User: The target is the spore protease YyaC from Paenibacillus: MGLRRRQHRVKPVEKKASVTVDAQGIETFLQAVAVKRKQGASIRFVCIGTDQSTGDAFGPLVGSMLKEFGWKDVIGTLGCPFDAKQIATLQIAPQEGMITITIDACLGKADSVGKYAVSEGPLRPGEGVGLKLDPIGDYAIAGVVNELGPKPYRTLQATSLYLVMEMAKAAASSIDRALR
The starting design is a 93-residue minibinder: SKEETAAELEALAKDDDVPFDKKVDIFEKAEKRVKKQMEKQGKKNKELEKRIEDAIKAIRKEMKKYKKNPDDGQALLSINRLLLYFAALILQL

Computed backbone of the complex, before any changes:
């Protein structure tokens, strides 16, 4: 499949703003994906993060739990994390009929901690902290694991593991219910 | 060497206490070394070179955002993630 030049660019596609939701809100957000799955689309999860930081473990934790639920197309788990280095070396190619959902950690407002930023659109910079260069996902779910401040690397490392694990359990359960 | 450049960028990405002007300086020196290496290799790997150029542009964009608002922790986090990605690309040259 070669690259195709766009011929009908009149104006840029407006990026959709992210919405902050609880775990039930993830299920609601994924209803559009569930409809597409019933129409024959396959689902791929790209769970971004590393087990070397509690805050950055949200994605890999969700990925491991989705594997335990029986999902096959899961990239990024605790045993095999998908971090920035892996993104640079392992090129994830788009596949016809495949919907990619990215799952990542982010930092946000204090009253959003413990909730999830969700977004849709053809490009995926969302509220997540994934790579903005080449958004891999058609849909993004980002766990707000801590408050955004001036020292983001240190903040992610010091994030409560208990909070992150409870968030990952709730998110994985909501994803499984919505898309099973 | 590319290994030393990549290690320096990785260390930069993992240290919130590095002053912004120093972060910019280290990035610009790495950019110069990488561009010189790509020129010497010609058009050996066009896809890798495009990914490197795109990473450089994205890092500059986030650095511009952060300069305008040094309390923009989201921009700083994006810079850090992109520096790690750039470092990994350099190792493939």
């Amino acid at each position: 499949m070669g690259l195709r030049r766009r011929q009908h660019r009149v104006k840029p596609v407006e990026k959709k703003a992210s919405v902050t939701v609880d775990a039930q809100g993830i299920e609601t957000f994924l209803q559009a994906v569930a409809v597409k799955r019933k129409q024959g689309a396959s689902i791929r999860f790209v769970c971004i993060g590393t087990d070397q930081s509690t805050g950055d473990a949200f994605g890999p934790l969700v990925g491991s739990m989705l594997k335990e639920f029986g999902w096959k197309d899961v990239i990024g788990t605790l045993g095999c994390p998908f971090d920035a280095k892996q993104i640079a070396t392992l090129q994830i190619a788009p596949q016809e009929g495949m919907i990619t959902i990215t799952i990542d950690a982010c930092l946000g407002k204090a009253d959003s901690v413990g909730k999830y930023a969700v977004s849709e659109g053809p490009l995926r910079p969302g509220e997540g902290v994934g790579l903005k260069l080449d958004p891999i996902g058609d849909y993004a779910i980002a766990g707000v694991v801590n408050e955004l401040g001036p020292k983001p690397y240190r903040t992610l490392q010091a994030t409560s593991l208990y909070l992150v694990m409870e968030m990952a359990k709730a998110a994985a359960s909501s994803i499984d219910r919505a898309l099973r | 060497s590319k290994e030393e450049t990549a290690a320096e960028l990785e260390a930069l990405a993992k240290d919130d206490d590095v002053p912004f002007d120093k972060k910019v300086d280290i990035f610009e020196k790495a950019e110069k070394r990488v561009k010189k290496q790509m020129e010497k290799q010609g058009k050996k790997n066009k896809e890798l070179e495009k990914r490197i150029e795109d990473a450089i542009k994205a890092i500059r964009k986030e650095m511009k955002k952060y300069k305008k608002n040094p309390d923009d922790g989201q921009a700083l986090l994006s810079i850090n993630r992109l520096l790690l990605y750039f470092a990994a690309l350099i190792l493939q040259l």
What is the site like?

Reply: It consists mostly of loops and short helical stretches, mixing nonpolar target residues such as Ala88, Leu107 and Leu148 with charged ones such as Asp104, Asp134 and Lys151. All structures and binding outcomes here are computed, with no measurements behind them.

User: Is the D17N, R51Y, Q74L candidate a stronger or weaker binder than the starting design?

Reply: Much weaker, by prediction. Binder Asp17 forms salt bridges with target Lys151 and Arg154, while neutral asparagine keeps only a hydrogen bond to Lys151. Binder Tyr51 still meets target Gln91 but loses arginine's hydrogen bond to the Ala88 backbone. Binder position 74 stays peripheral. The lost polar links may explain the drop.

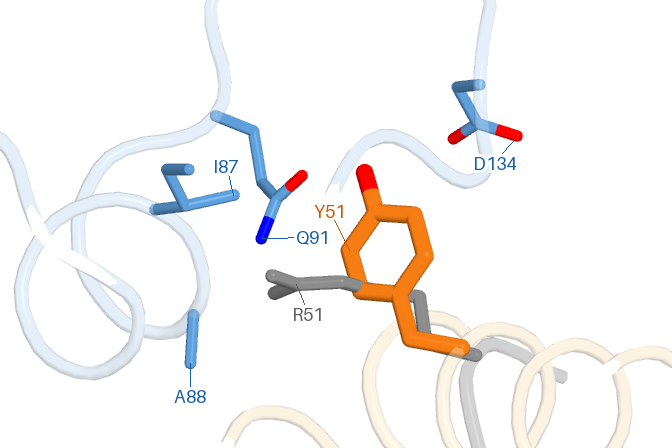
R51Y near target Ala88 and Gln91, with the old side chain gray, the new one orange and target residues blue. Only one of the repeated predictions is pictured each time, with dashes for its possible hydrogen bonds; some don't hold up in repeat predictions, and the text doesn't count them.

User: Tell me what K43G with L77Y does to affinity for the target.

Reply: It raises predicted affinity, making this the running best. Binder position 43 sits in a loop with no lasting target contact. Tyr77, on binder helix 4, rests against target Leu107 and Pro152 as leucine does. Its broader ring may cover that nonpolar patch better, though neither substitution is tested alone.

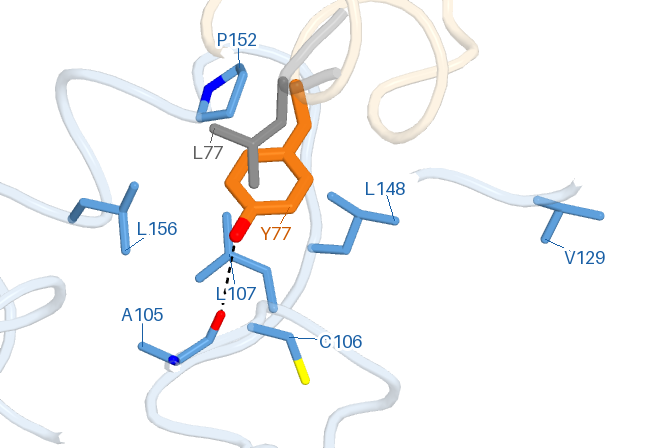
L77Y beside target Cys106, Leu107 and Pro152.

User: Is binding preserved in the E47A, G73Y, Q92L candidate?

Reply: Preserved and improved in the predictions, so all three carry forward. On binder helix 4, Tyr73 lies along target Leu148, Gly149 and Pro150, which glycine only grazes. Binder Leu92 trades a hydrogen bond for nonpolar contact with target Ala88, and binder Ala47 gives up a hydrogen bond to target Gln91. The added packing plausibly outweighs those losses.

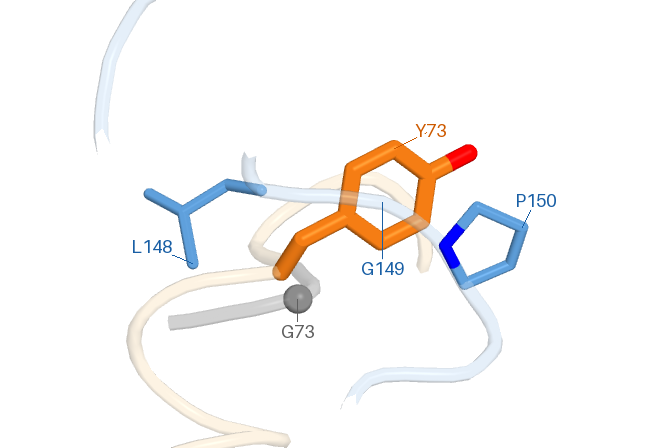
G73Y beside target Leu148, Gly149 and Pro150.

User: If the binder carried R51M and D54L, would its binding get stronger?

Reply: No, it is predicted to weaken instead. Arg51, on binder helix 3, hydrogen-bonds to target Gln91 and the Ala88 backbone and forms a salt bridge with Asp134. Uncharged methionine replaces none of these links, a likely cost. Binder Leu54 loses even aspartate's faint contact with target Leu133.

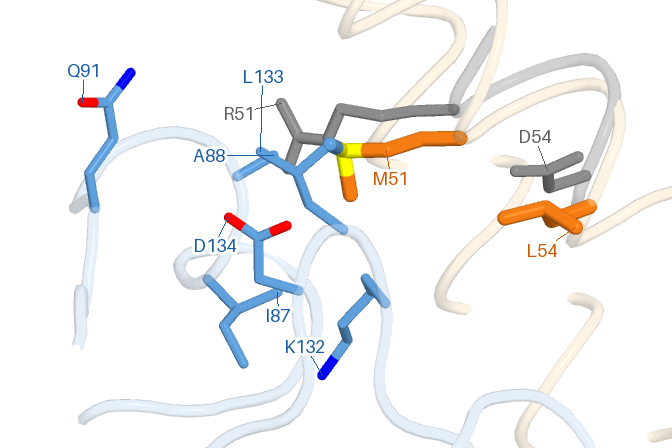
R51M and D54L near target Gln91, Leu133 and Asp134.

User: Could Y73P with S78T give the binder a tighter hold?

Reply: No, a far looser hold is expected. Binder Pro73 keeps target Leu148 and Gly149 but loses Pro150, and nearby binder Leu76 and Tyr77 shed contacts too. Binder Thr78 newly reaches target Gly126. Proline lacks tyrosine's reach and may also distort the helix.

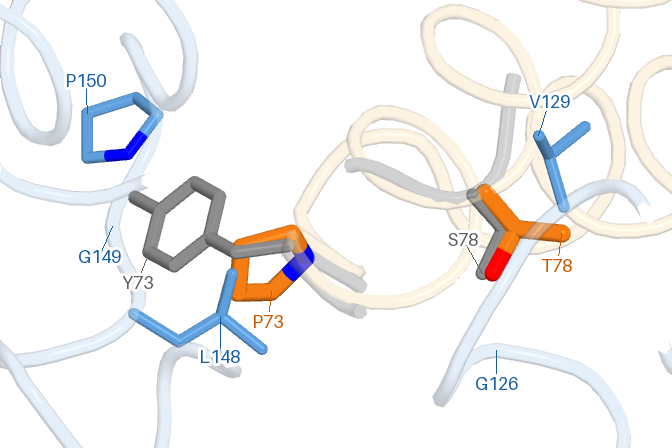
Y73P and S78T near target Gly126, Leu148 and Pro150.

User: Do R51K, Y73G and S78T disrupt association with the target?

Reply: Yes, modelled association is weakened. Binder Lys51 keeps the salt bridge to target Asp134 but not arginine's hydrogen bonds. Binder Gly73 merely skims the target loop around Leu148, and binder Thr78 finds no stable partner. Either the missing bonds or the missing ring could be responsible.

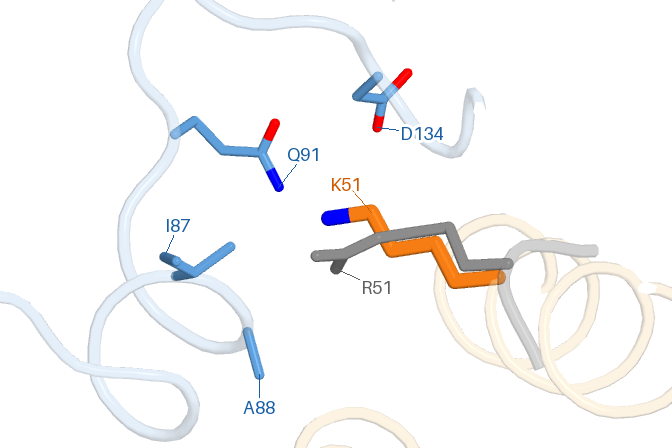
R51K near target Ala88, Gln91 and Asp134.

User: Is the D16M, A55I, Q74N candidate stronger or weaker than the running best?

Reply: Far weaker, as computed. Asp16, in a binder loop, hydrogen-bonds to the backbone of target Tyr153 and Arg154, a job well suited to a carboxylate. Methionine leaves the interface, and binder Asp15 takes over only part of that role. Binder positions 55 and 74 keep similar contacts, so the lost anchor is the likeliest cause.

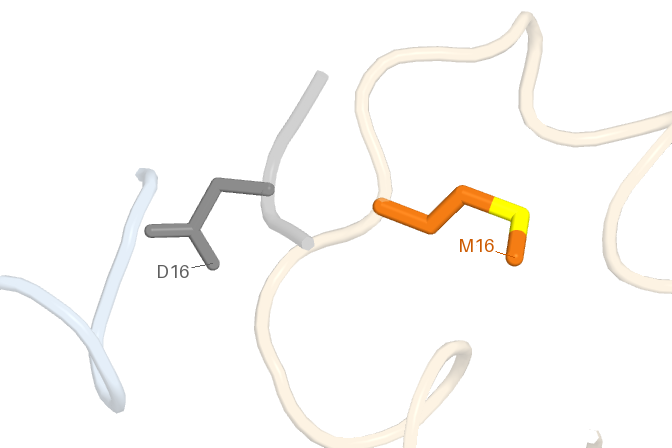
D16M, with the old binder laid onto the new pose and no target residue close enough to draw.

User: Tell me what D16M, R81H and L82M do to affinity.

Reply: They lower predicted affinity sharply. No reliable bound structure emerges, so the new contacts are unknown. Besides binder Asp16, the substitutions remove binder Arg81, which pairs with target Asp104, and binder Leu82, which meets target Gly126 and Val129. Histidine, shorter and mostly neutral, would probably replace that salt bridge poorly.

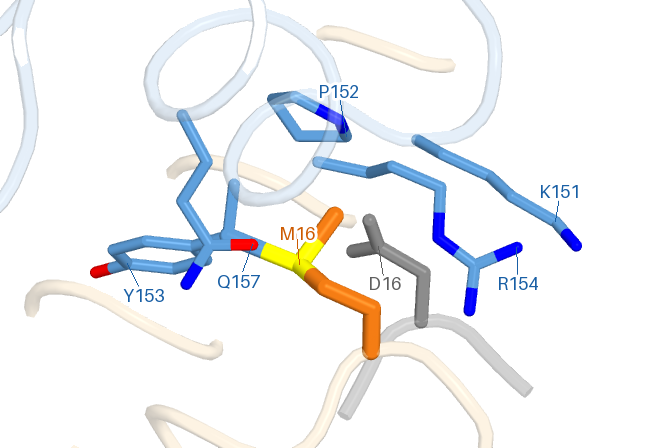
D16M with target Lys151, Tyr153 and Arg154.

User: Is binding preserved with Y73G, Y77I and Y85F?

Reply: No, predicted binding is greatly reduced. Binder Gly73 gives up the ring's packing, binder Ile77 no longer reaches target Cys106, and binder Phe85 keeps target Ile87 and Ala88 but loses Pro125 and the hydrogen bond to Asp134. Both tyrosine's size and its hydroxyl may matter along helix 4.

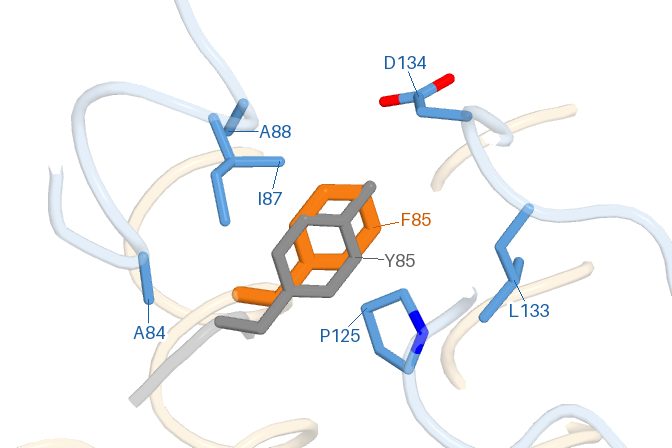
Y85F near target Ile87, Pro125 and Asp134.

User: If the binder carried R51K, Y73Q and Y85R, would binding get stronger?

Reply: No, it is expected to weaken greatly. Binder Arg85 forms a salt bridge with target Asp134 but loses tyrosine's contacts with target Ala88 and Pro125. Binder Lys51 only brushes arginine's partners, while binder Gln73 still lines the same loop. The new charge pair apparently cannot make up for the losses.

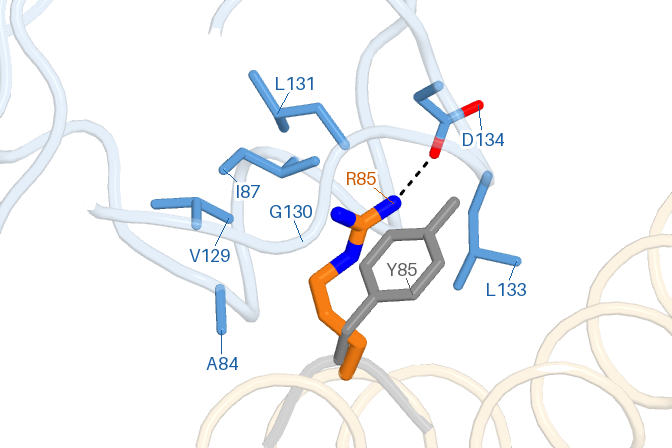
Y85R near target Ile87, Leu133 and Asp134.

User: Could K14I, R51W and E62M tighten the hold?

Reply: No, the modelled hold is much looser. Binder Trp51 leans on target Gln91 without arginine's hydrogen bonds or salt bridge, suggesting that bulk cannot replace them. Binder Met62 loses glutamate's contact with target Val129, while binder Ile14 stays against target Tyr153.

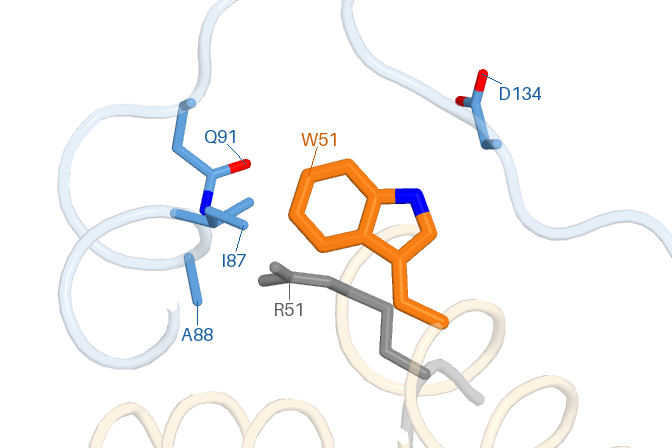
R51W near target Gln91 and Asp134.

User: Do Y73G, Q74N and S78V disrupt association?

Reply: Yes, predicted association is reduced. Binder Asn74 retains target Leu148 and binder Val78 remains marginal, but binder Gly73 hardly reaches the loop that tyrosine covers. Binder Leu76 also loses target Pro150, so the ring may help seat its neighbours.

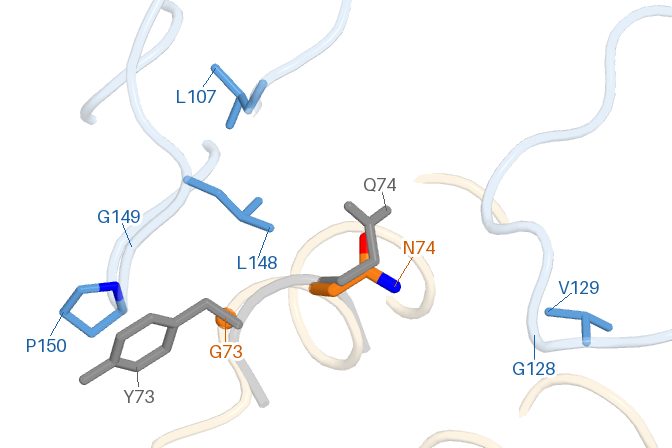
Y73G and Q74N near target Leu148, Gly149 and Pro150.

User: Is the A13L, K14L, E62K candidate stronger or weaker than the running best?

Reply: Much weaker, by prediction. In the running best, binder Ala13 grazes target Tyr153, binder Lys14 rests on it, and binder Glu62 meets target Val129. The candidate's placement is too uncertain for contacts to explain the result.

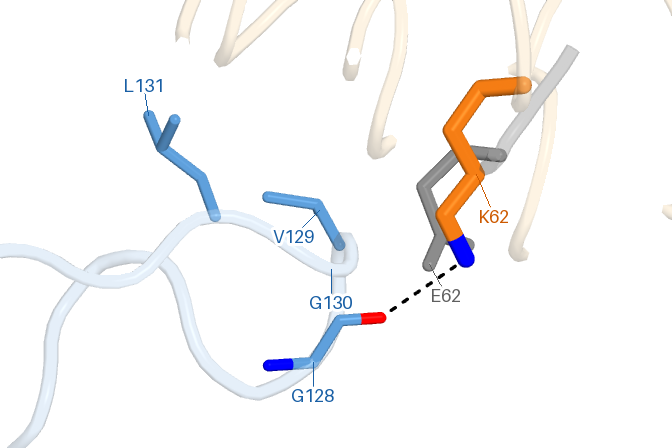
E62K with target Val129 and Leu131.

User: Tell me what D16G, A58G and Y85F do to affinity.

Reply: They lower computed affinity steeply. Binder Gly16 loses aspartate's hydrogen bonds to the target backbone, binder Gly58 loses target Leu131, and binder Phe85 has no hydroxyl to offer target Asp134. Each could contribute, and glycine may also destabilize helix 3.

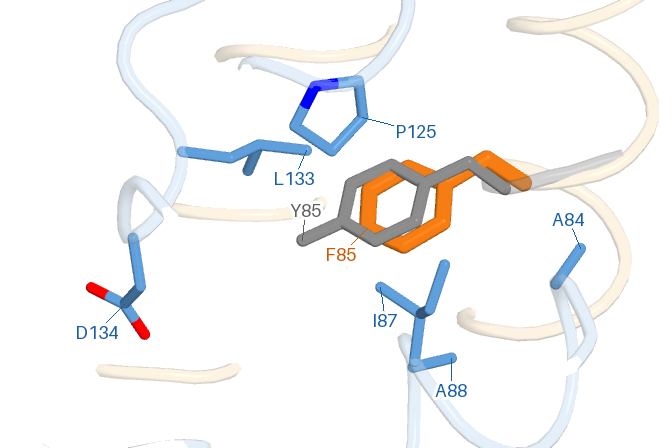
Y85F near target Ala88, Leu133 and Asp134.

User: Is binding preserved with A13W and K14V?

Reply: No, it is predicted to fall substantially. On binder helix 1, Trp13 gains packing against target Tyr153 and Leu156, and binder Val14 keeps lysine's contact with Tyr153. Yet binder Leu76, Tyr77 and Tyr85 lose target Pro152, Cys106 and Ile87, respectively. The bulky ring perhaps shifts how helix 4 sits.

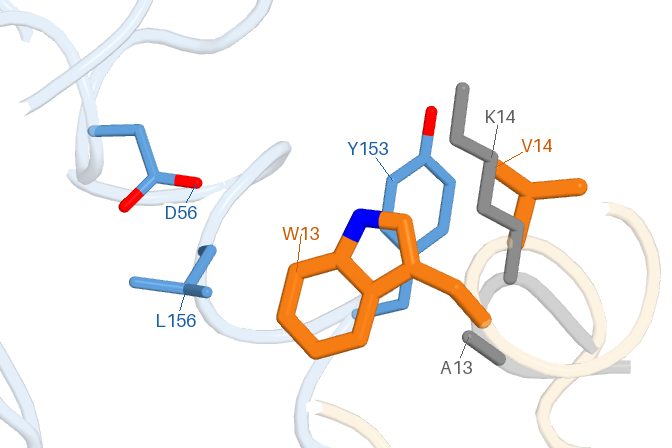
A13W and K14V near target Tyr153 and Leu156.

User: If the binder carried A13V, F20I and E62L, would binding get stronger?

Reply: Yes, it is predicted to strengthen, and this becomes the running best. Binder Leu62 meets target Val129 as glutamate does, but is a better chemical match for that nonpolar side chain. Binder Val13 still only grazes target Tyr153, and binder position 20 stays off the interface. Binder Asp54 and Leu82 gain packing with target Leu133 and Pro125, respectively. No single substitution can take the credit.

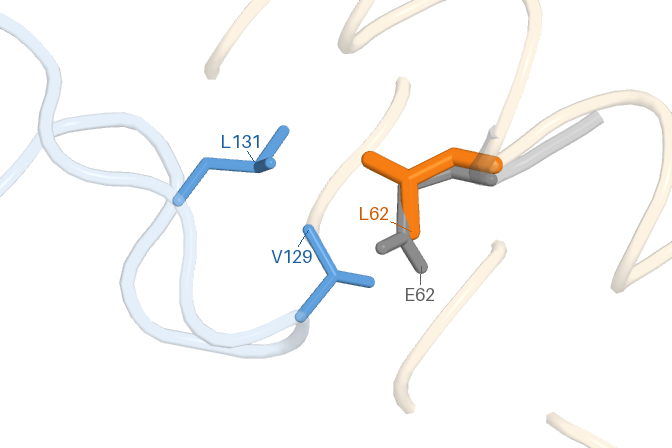
E62L beside target Val129 and Leu131.

User: Which design is best overall?

Reply: That last candidate, with far better predicted binding than the start. It carries A13V, F20I, K43G, E47A, E62L, G73Y, L77Y and Q92L: SKEETAAELEALVKDDDVPIDKKVDIFEKAEKRVKKQMEKQGGKNKALEKRIEDAIKAIRKLMKKYKKNPDDYQALYSINRLLLYFAALILLL

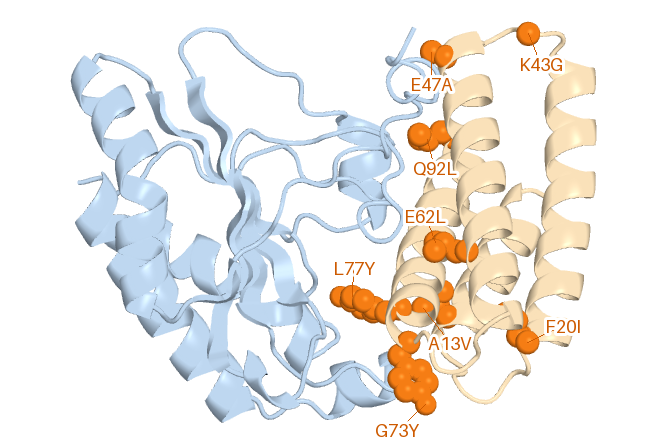
The final complex, target pale blue and binder pale orange, with side chains that differ from the start as orange spheres.

User: What does this target want from a binder?

Reply: The predictions favor tyrosines along binder helix 4: Tyr73 on the target loop from Leu148 to Pro150, Tyr77 against target Leu107 and Pro152, and Tyr85 bonding to target Asp134. They also favor charged binder anchors: Asp16 at the backbone of target Tyr153 and Arg154, Arg51 linking target Ala88, Gln91 and Asp134, and, less certainly, Arg81 at target Asp104. Leucines at binder positions 62 and 92 appear to suit target Val129 and Ala88.

Since the substitutions come in groups, these roles are inferences. Still, the predictions argue against shrinking the tyrosines, replacing the anchors, even Arg51 with lysine, or putting a large side chain at binder position 13.